The target is a bacterial periplasmic heavy metal sensor.

Target sequence: MKNLLLVMLLFTALFAQDRDKRAEMSKKEWQQNKDRKEVMLVAKQTQDLDLKPQQAEKFFPLQNEFHEKAEEAKEAHNKRLRELRSAAKDDRSKFDVDAAIDSKIRMQGTIVRLESKFLKDTKGILSEEQRMKLLFFEERMRNNLSKKIEDRRDKSPNNRREKRNFDSRRNK

Starting minibinder sequence: DEIDEEEEEAALTAVKVYLKLFRELYRNKGKGSPEIEKLLKELQKIVSKQIDKLFEKMMEAELEKELDF

A model of the two together, with the target as the first chain:
Amino acid sequence: MKNLLLVMLLFTALFAQDRDKRAEMSKKEWQQNKDRKEVMLVAKQTQDLDLKPQQAEKFFPLQNEFHEKAEEAKEAHNKRLRELRSAAKDDRSKFDVDAAIDSKIRMQGTIVRLESKFLKDTKGILSEEQRMKLLFFEERMRNNLSKKIEDRRDKSPNNRREKRNFDSRRNK
Amino acid sequence: DEIDEEEEEAALTAVKVYLKLFRELYRNKGKGSPEIEKLLKELQKIVSKQIDKLFEKMMEAELEKELDF
């Protein structure tokens, strides 16, 4: 799970909304949800990287530039897919799969290059320790989420008693 | 673990206040005293569990939407 996957997940979270609920939501609710997600990402990264205020004021604009350019690459790919689907509208066997593959690979290569530039451009803003943490930020967040999900399963009523929940074998 | 909507909004507001204070120290050109910097660190510790909870909830909700497809 690389930083590319973090970018794709974060962009999905920021821009992909529940379509059914979005169609019924007011414009005000859309803005509030977007603002909320941005606040939480900023707060989490500030905490996780132990950013100083001077660092944060330079880091987040740089990260935002990367996210914007990556979104442009994703949108260009989505536009290309819509064109390919439209060209095969009357006959699905005419869908040009090779062109779709090429478009996806081009998008991924663009995003990887943008990420590399972003990560390297943090030199002089972040310490080397912070840059290592940034490189693995997504991986740590995913691991933390997986652990919390496992802990909720272990919080079954059996675990609340702090008894030997493995007493299925035995009693003491 | 799970927080209701009112508690969630209060936690988000506290996080927003924390971030605003964090930025104000930058604007003062760093010269809060060492005591003020310590105070900001203590405040960060106080809100850190709220940040973790809210961020986890956000990520979990987005993952569930993707899995529903």
């Amino acid at each position: 799970m690389k930083n590319l996957l973090l970018v794709m997940l974060l962009f999905t979270a920021l821009f992909a909304q529940d379509r059914d609920k979005r169609a019924e939501m007011s414009k005000k609710e859309w803005q509030q949800n977007k603002d909320r997600k941005e606040v939480m990402l900023v707060a989490k990264q500030t905490q996780d990287l132990d950013l100083k205020p001077q660092q944060a004021e330079k880091f987040f604009p740089l990260q935002n530039e990367f996210h914007e350019k990556a979104e442009e690459a994703k949108e260009a790919h989505n536009k290309r897919l819509r064109e390919l689907r439209s060209a095969a509208k009357d006959d699905r066997s005419k869908f040009d799969v090779d062109a779709a593959i090429d478009s996806k690979i081009r998008m991924q290569g663009t995003i990887v290059r943008l990420e590399s530039k972003f990560l390297k451009d943090t030199k002089g803003i972040l310490s080397e320790e912070q840059r290592m943490k940034l490189l693995f930020f997504e991986e740590r967040m995913r691991n933390n989420l997986s652990k919390k999900i496992e802990d909720r399963r272990d919080k079954s009523p059996n675990n609340r008693r702090e008894k030997r929940n493995f007493d299925s074998r035995r009693n003491k | 673990d799970e927080i209701d909507e009112e508690e969630e909004e209060a936690a988000l507001t506290a996080v927003k206040v924390y971030l605003k204070l964090f930025r104000e120290l930058y604007r003062n050109k760093g010269k809060g005293s060492p005591e003020i910097e310590k105070l900001l660190k203590e405040l960060q510790k106080i809100v850190s569990k709220q940040i973790d909870k809210l961020f986890e909830k956000m990520m979990e909700a987005e993952l569930e939407k993707e899995l529903d497809f």

All structures here are computed, and every verdict on whether an edit strengthens, weakens or maintains binding is a prediction rather than a measurement.

## Design 1: binder positions 25 and 51

Leu25Val/Ile51Tyr edits both binder helices. Leu25, on the first, grazes the target's Pro53, while Ile51, on the second, rests against its Ala43 and Lys44. The design ranks far worse than the starting sequence, which remains the baseline. No reliable bound arrangement emerges. Tyrosine may be too bulky for the space beside Ala43, though the valine could also contribute.

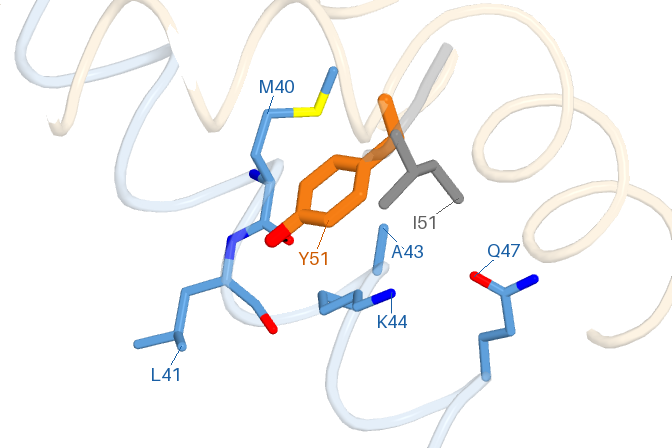
Ile51Tyr near target Met40, Ala43, Lys44 and Gln47, with the old side chain gray, the new one orange and target residues blue. Here and below, any dashes link polar atoms that lie close in one sampled model; only those that persist from model to model count as bonds in the text.

## Design 2: binder positions 22 and 54

In Phe22Leu/Leu54Ala, the outgoing phenylalanine lies against the target's Thr46, Lys52 and Pro53, and the outgoing leucine against its Met40. The pair is predicted to be very harmful and is dropped. The complex cannot be modelled with confidence, plausibly because both edits strip nonpolar surface from the interface.

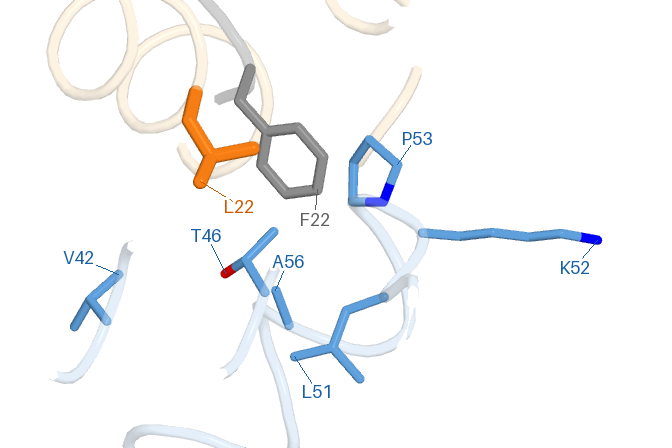
Phe22Leu beside target Thr46, Lys52 and Pro53.

## Design 3: binder positions 19, 22 and 58

Leu19Tyr/Phe22Asn/Met58Trp replaces the ring at 22, the leucine that meets target Val42 and Ala43, and the methionine lying on target Lys37 and Met40. This is a much poorer predicted binder than the baseline, with no trustworthy placement on the target. The large new rings may crowd their sites, while asparagine offers little nonpolar surface.

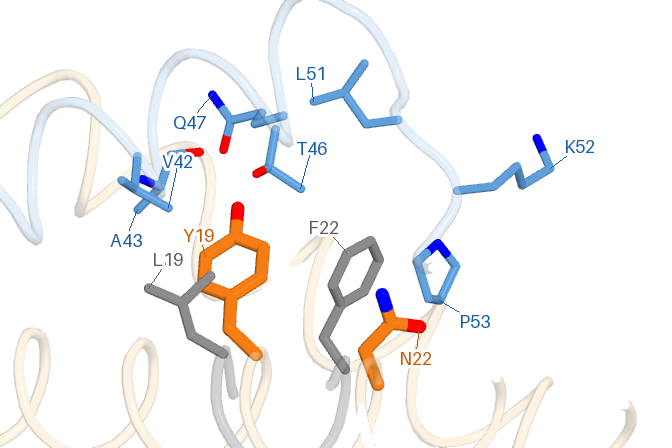
Leu19Tyr/Phe22Asn laid onto the earlier design's pose, near target Val42, Ala43, Thr46 and Pro53.

## Design 4: binder positions 22, 55 and 62

Phe22Ile/Phe55Gln/Glu62Leu again changes the ring by target Pro53. Phe55 nestles among the target's Met40, Leu41, Lys44 and Met141, and Glu62 forms a salt bridge with its Lys37. The combination is computed to be strongly unfavorable, so the baseline stands. The binder finds no dependable position; a polar amide probably suits the greasy site around 55 poorly, but that edit is not isolated.

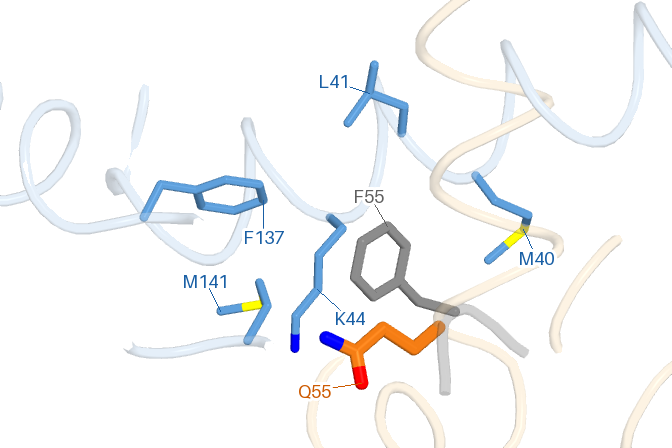
Phe55Gln laid onto the earlier design's pose, among target Met40, Leu41, Lys44 and Met141.

## Design 5: binder positions 2, 8 and 62

Glu2Met/Glu8Ile/Glu62Met makes acidic residues nonpolar. Glu2 has no persistent partner, whereas Glu8 pairs with target Arg36 and Glu62 with target Lys37. The edits are expected to reduce affinity and are not kept.

Ile8 only brushes Arg36, and neither methionine holds a contact. The binder shifts, its Glu5 takes over the bridge to Arg36, and its Met59 leaves target Met141. Giving up charge pairs for almost no packing is the likely cost.

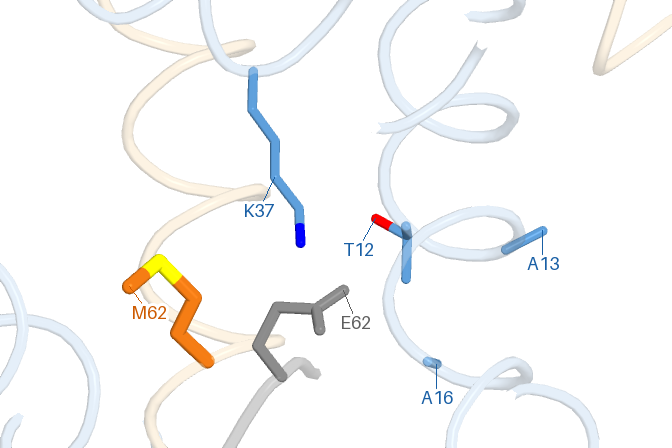
Glu62Met near target Ala13 and Lys37.

## Design 6: binder positions 56 and 62

Glu56Asp/Glu62Ile shortens an acid lying against target Leu145 and Lys148 and replaces the partner of target Lys37. The change is predicted to be harmless but no improvement, leaving the baseline in place.

Asp56 loses Leu145 but forms a salt bridge with Lys148, and Ile62 just reaches target Ala13. Like-charge approaches of binder Lys41 to target Lys52 and binder Lys65 to target Lys37 also disappear. These gains may offset the lost bridge.

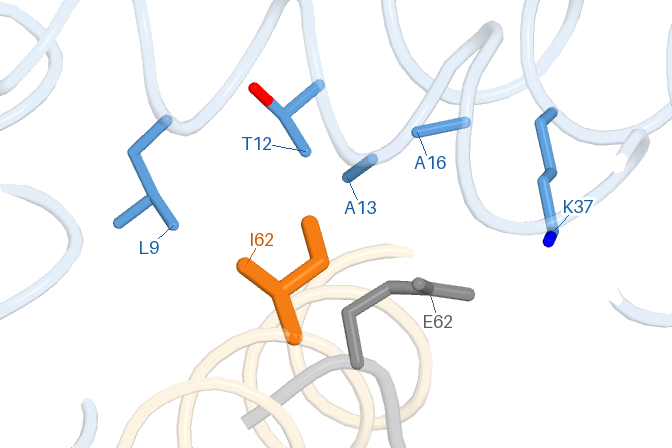
Glu62Ile with target Ala13 and Lys37 nearby.

## Design 7: binder positions 12, 42 and 66

Next is Leu12Phe/Glu42Arg/Glu66Asn. Leu12 sits on the target's Arg36, Val39 and Met40, Glu42 has no lasting contact, and Glu66 skims target Leu9. This design is expected to enhance affinity and becomes the baseline, with all three edits carried forward.

Phe12 keeps the same partners, Arg42 stays free, and Asn66 skims target Leu10. Binder Leu63 now meets target Leu145, and binder Lys41 no longer approaches target Lys52. A broad ring may cover the Val39 and Met40 surface more fully, although the other edits could share the credit.

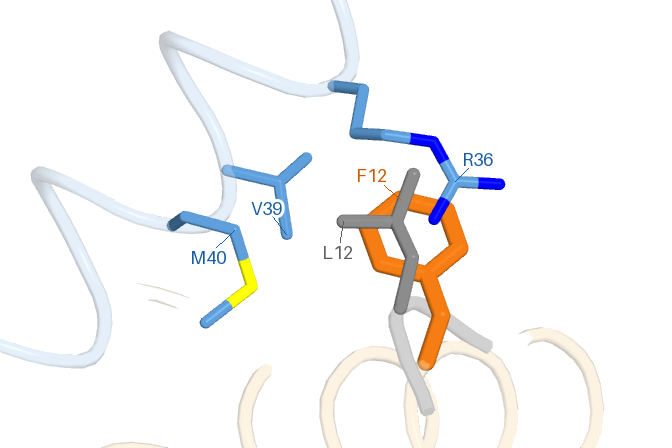
Leu12Phe against target Arg36, Val39 and Met40.

## Design 8: binder positions 12 and 62

Phe12Tyr/Glu62Ile adds a hydroxyl to the ring on target Arg36, Val39 and Met40. It also replaces Glu62, which in this baseline touches target Leu14 as well as pairing with Lys37. The design ranks worse and is set aside.

Tyr12 retains its neighbors and Ile62 keeps only Leu14. The binder moves, and its Ile51 loses a contact with target Gln47. Since Ile62 was tolerated in design 6, the hydroxyl is a suspect, though there Asp56 may have compensated.

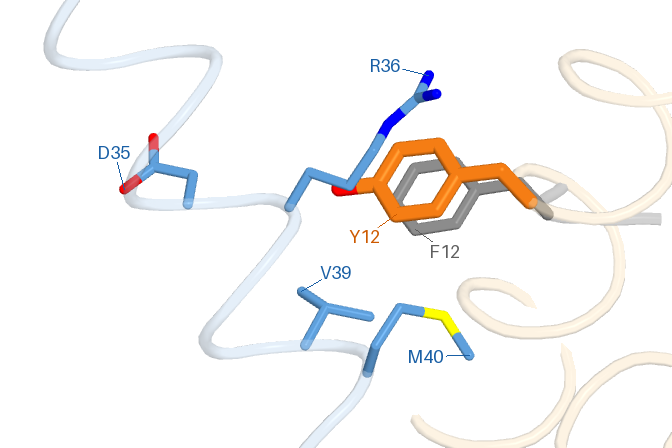
Phe12Tyr near target Asp35, Arg36, Val39 and Met40.

## Design 9: binder positions 26 and 55

Tyr26Glu/Phe55Leu replaces the tyrosine covering target Pro53, Gln54 and Glu57, and the phenylalanine between target Met40 and Met141. Both are discarded, as the pair is predicted to be severely harmful. No convincing complex results. Glu26 might repel Glu57, and leucine may underfill the space the ring occupied.

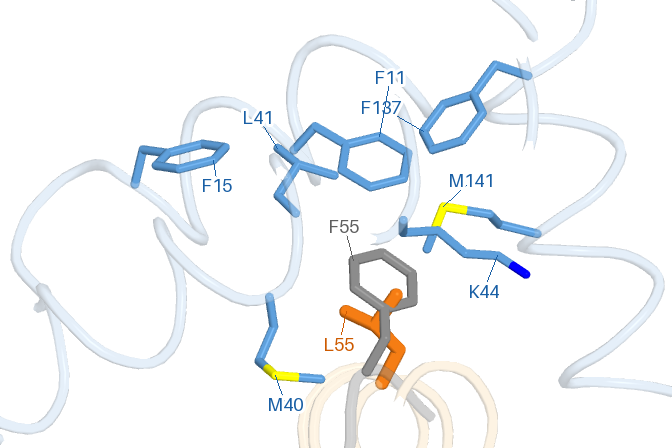
Phe55Leu among target Met40, Leu41, Phe137 and Met141.

## Design 10: binder positions 55, 58 and 62

Phe55Asp/Met58Glu/Glu62Ile alters a stripe along the second helix. Phe55 and Met58 share target Met40, while Met58 and Glu62 share target Lys37. It ranks far below the baseline and goes no further. The binding arrangement is too uncertain to read, but burying carboxylates against methionine would be costly, since it offers nothing to replace their water.

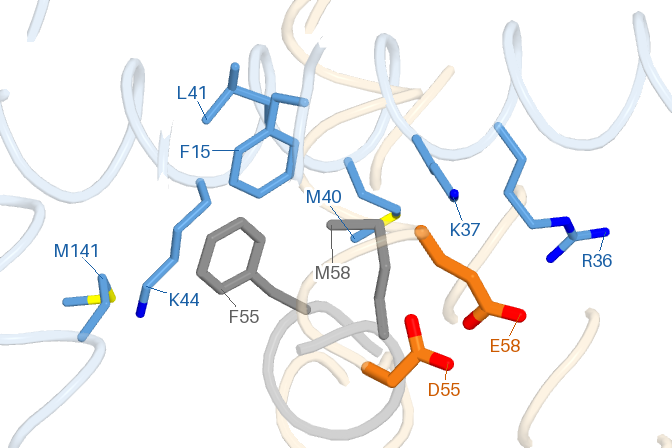
Phe55Asp/Met58Glu laid onto the earlier design's pose, by target Lys37, Met40, Leu41 and Met141.

## Design 11: binder positions 26 and 44

In Tyr26Ala/Gln44Lys, the binder gives up the ring on target Pro53, Gln54 and Glu57, and a glutamine that lightly touches target Gln47. The result is a better predicted binder, and both edits enter the baseline.

Ala26 still meets Pro53 and Glu57, and the binder's new Lys44 forms a salt bridge with target Asp50. That charge pair is a plausible source of the gain, although trimming the tyrosine may help too.

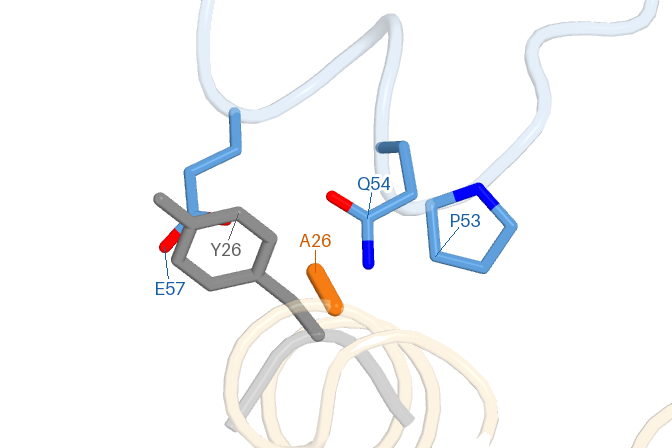
Tyr26Ala beside target Pro53, Gln54 and Glu57.

## Design 12: binder positions 22 and 56

Phe22His/Glu56Asp changes a ring that now contacts target Thr46, Lys52, Pro53 and Ala56, and an acid now paired with target Lys148. The outcome is computed to be neutral, so the baseline is unchanged.

His22 loses Ala56 but hydrogen-bonds to the backbone of target Leu51. Asp56 keeps the salt bridge and adds a hydrogen bond to target Asn144. Histidine probably fits because it preserves a flat ring, which the earlier replacements at 22 lacked.

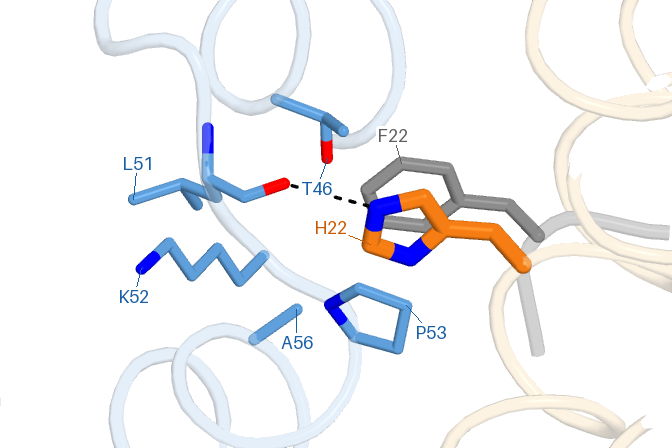
Phe22His near target Thr46, Leu51, Lys52 and Pro53.

## Design 13: binder positions 12 and 26

Phe12Ile/Ala26Ile replaces the ring over target Arg36, Val39 and Met40, and the methyl beside target Pro53 and Glu57. Affinity is expected to fall sharply, and neither edit is retained.

Ile26 keeps alanine's partners, but Ile12 reaches only Arg36. The binder shifts, bringing its Lys16 onto Val39 and breaking the hydrogen bond from its Ser48 to target Gln47. Isoleucine, branched close to the backbone, seems unable to span the patch that leucine and phenylalanine cover.

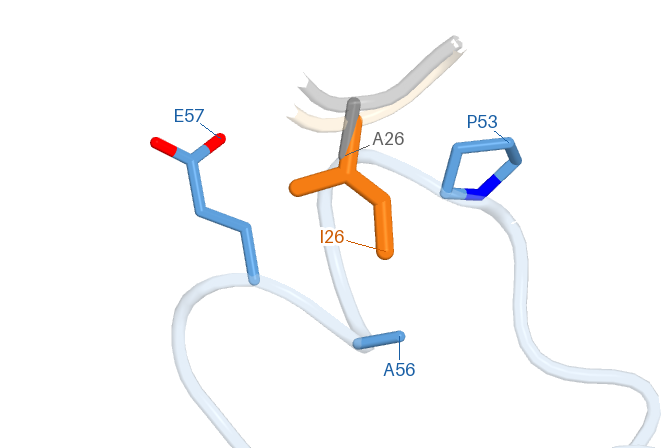
Ala26Ile near target Pro53, Ala56 and Glu57, with the old binder laid onto the new pose.

## Design 14: binder positions 22, 56 and 62

Phe22His/Glu56Asp/Glu62Trp revisits the ring by target Pro53 and the acid at target Lys148, and also replaces the partner of target Lys37. It ranks about level with the baseline and is not adopted.

His22 again bonds to the target's Leu51 backbone, and Asp56 pairs with Lys148. Trp62 settles on target Leu10 and Leu14, binder Arg23 pairs with target Glu57, and binder Lys65 moves away from Lys37. Comparison with design 12 suggests that tryptophan is an even trade for the salt bridge.

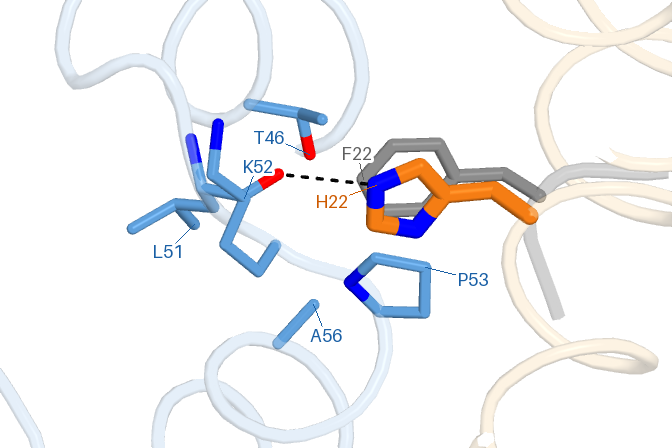
Phe22His with target Thr46, Leu51, Lys52 and Pro53.

## Design 15: binder positions 19 and 55

Leu19Met/Phe55His edits the leucine on target Val42 and Ala43 and the ring among target Met40, Leu41, Lys44 and Met141. The pair is computed to be highly unfavorable, and the baseline holds.

Met19 trades Val42 for Thr46, while His55 loses Met40 and Leu41. The binder moves, separating its Ser48 from target Gln47 and its Glu60 from target Lys148. Histidine may be too small and polar for this site, though Met19 could share the blame.

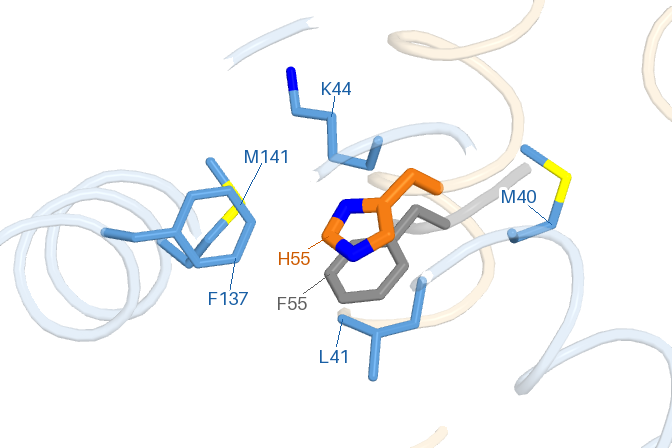
Phe55His near target Met40, Leu41, Lys44 and Met141.

## Design 16: binder positions 4, 15 and 26

With Asp4Ser/Val15Ile/Ala26Pro, the old residues are an aspartate with no stable partner, a valine grazing target Val39, Met40 and Ala43, and the alanine by target Pro53 and Glu57. Predicted binding is essentially unchanged, so none is carried forward.

Ile15 rests on Met40, Ser4 and Pro26 make no lasting contact, and binder Glu62 regains target Leu14. The contacts at 26 appear dispensable, or are balanced by the added packing.

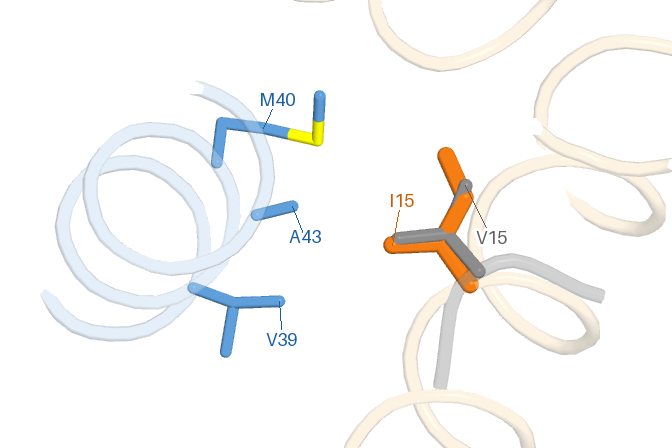
Val15Ile beside target Val39, Met40 and Ala43.

## Design 17: binder positions 12, 22 and 52

Phe12Tyr/Phe22Val/Asp52Gln changes the rings on target Met40 and Pro53. It also neutralizes binder Asp52, which pairs with target Lys44 and hydrogen-bonds to target Gln47. This much poorer predicted binder is dropped. With no credible complex to inspect, the lost ring at 22, the lost charge and the added hydroxyl are all possible causes.

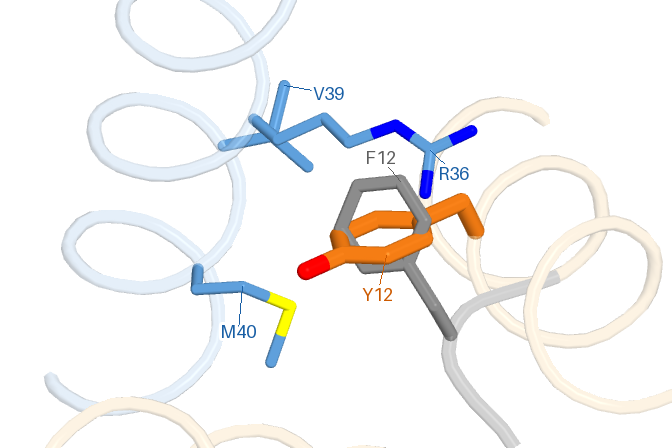
Phe12Tyr near target Arg36, Val39 and Met40.

## Design 18: binder positions 44, 51 and 64

Lys44Leu/Ile51Thr/Glu64Asp replaces the partner of target Asp50, the isoleucine against target Ala43, Lys44 and Gln47, and a glutamate with no regular contact. The design ranks far worse than the baseline.

Leu44 lies on target Thr46 and Gln47, Thr51 touches target Met40 and Ala43, and Asp64 remains free. Binder Lys41 takes over Asp50 and binder Lys16 meets target Val39, but binder Ser48 and Glu60 lose their links to target Gln47 and Lys148. Because Asp50 still has a partner, the smaller, more polar residue at 51 may account for much of the loss.

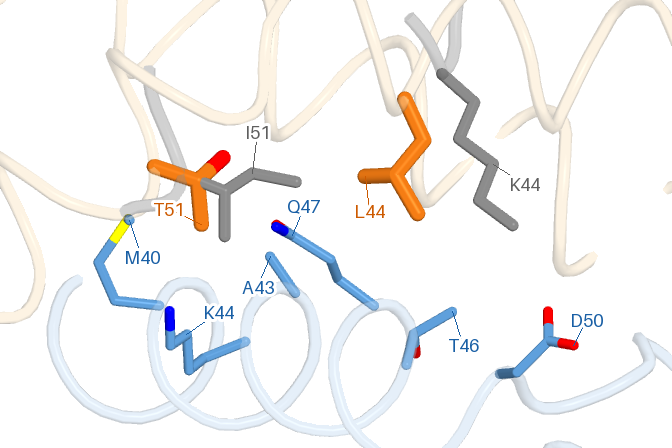
Ile51Thr/Lys44Leu near target Met40, Ala43, Lys44, Gln47 and Asp50.

## What this target wants

The best overall is design 11, carrying Leu12Phe/Tyr26Ala/Glu42Arg/Gln44Lys/Glu66Asn. It ranks far better than the start, and its interface is predicted with confidence.

Final sequence: DEIDEEEEEAAFTAVKVYLKLFRELARNKGKGSPEIEKLLKRLKKIVSKQIDKLFEKMMEAELEKNLDF

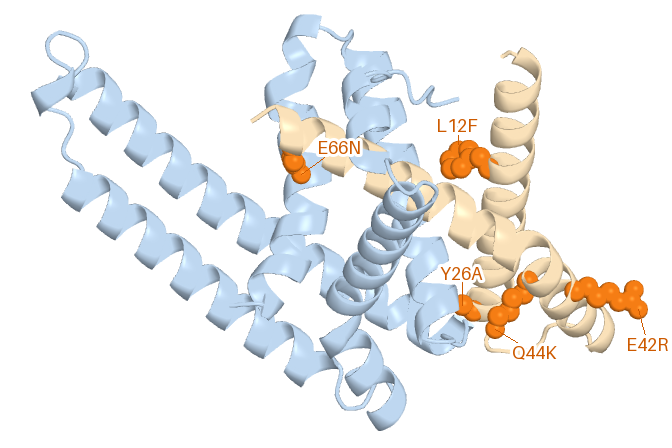
The final complex, with the target pale blue, the binder pale orange and side chains that differ from the start as orange spheres.

The predictions favor a well-fitted nonpolar face along the target helix from Arg36 to Gln47. Binder Phe12, Leu54, Phe55 and Met58 surround target Met40, with Phe55 also reaching Met141, while binder Leu19 and Ile51 cover target Ala43. Binder position 22 favors a flat ring, phenylalanine or histidine, against target Thr46 and Pro53, and alanine suffices at 26.

Around this core, the favored design matches charges: binder Lys44 to target Asp50, and binder acids at 8 and 9 to Arg36, 52 to Lys44, 56 to Lys148, and 60 to Lys148 and Arg152. Position 62 appears more permissive, and 56 accepts either acid.

Because edits came in groups, the warnings are inferences. The predictions argue against replacing Phe55 with smaller or polar residues, removing the ring at 22, putting tyrosine or isoleucine at 12, or disturbing the fit of Leu19 and Ile51.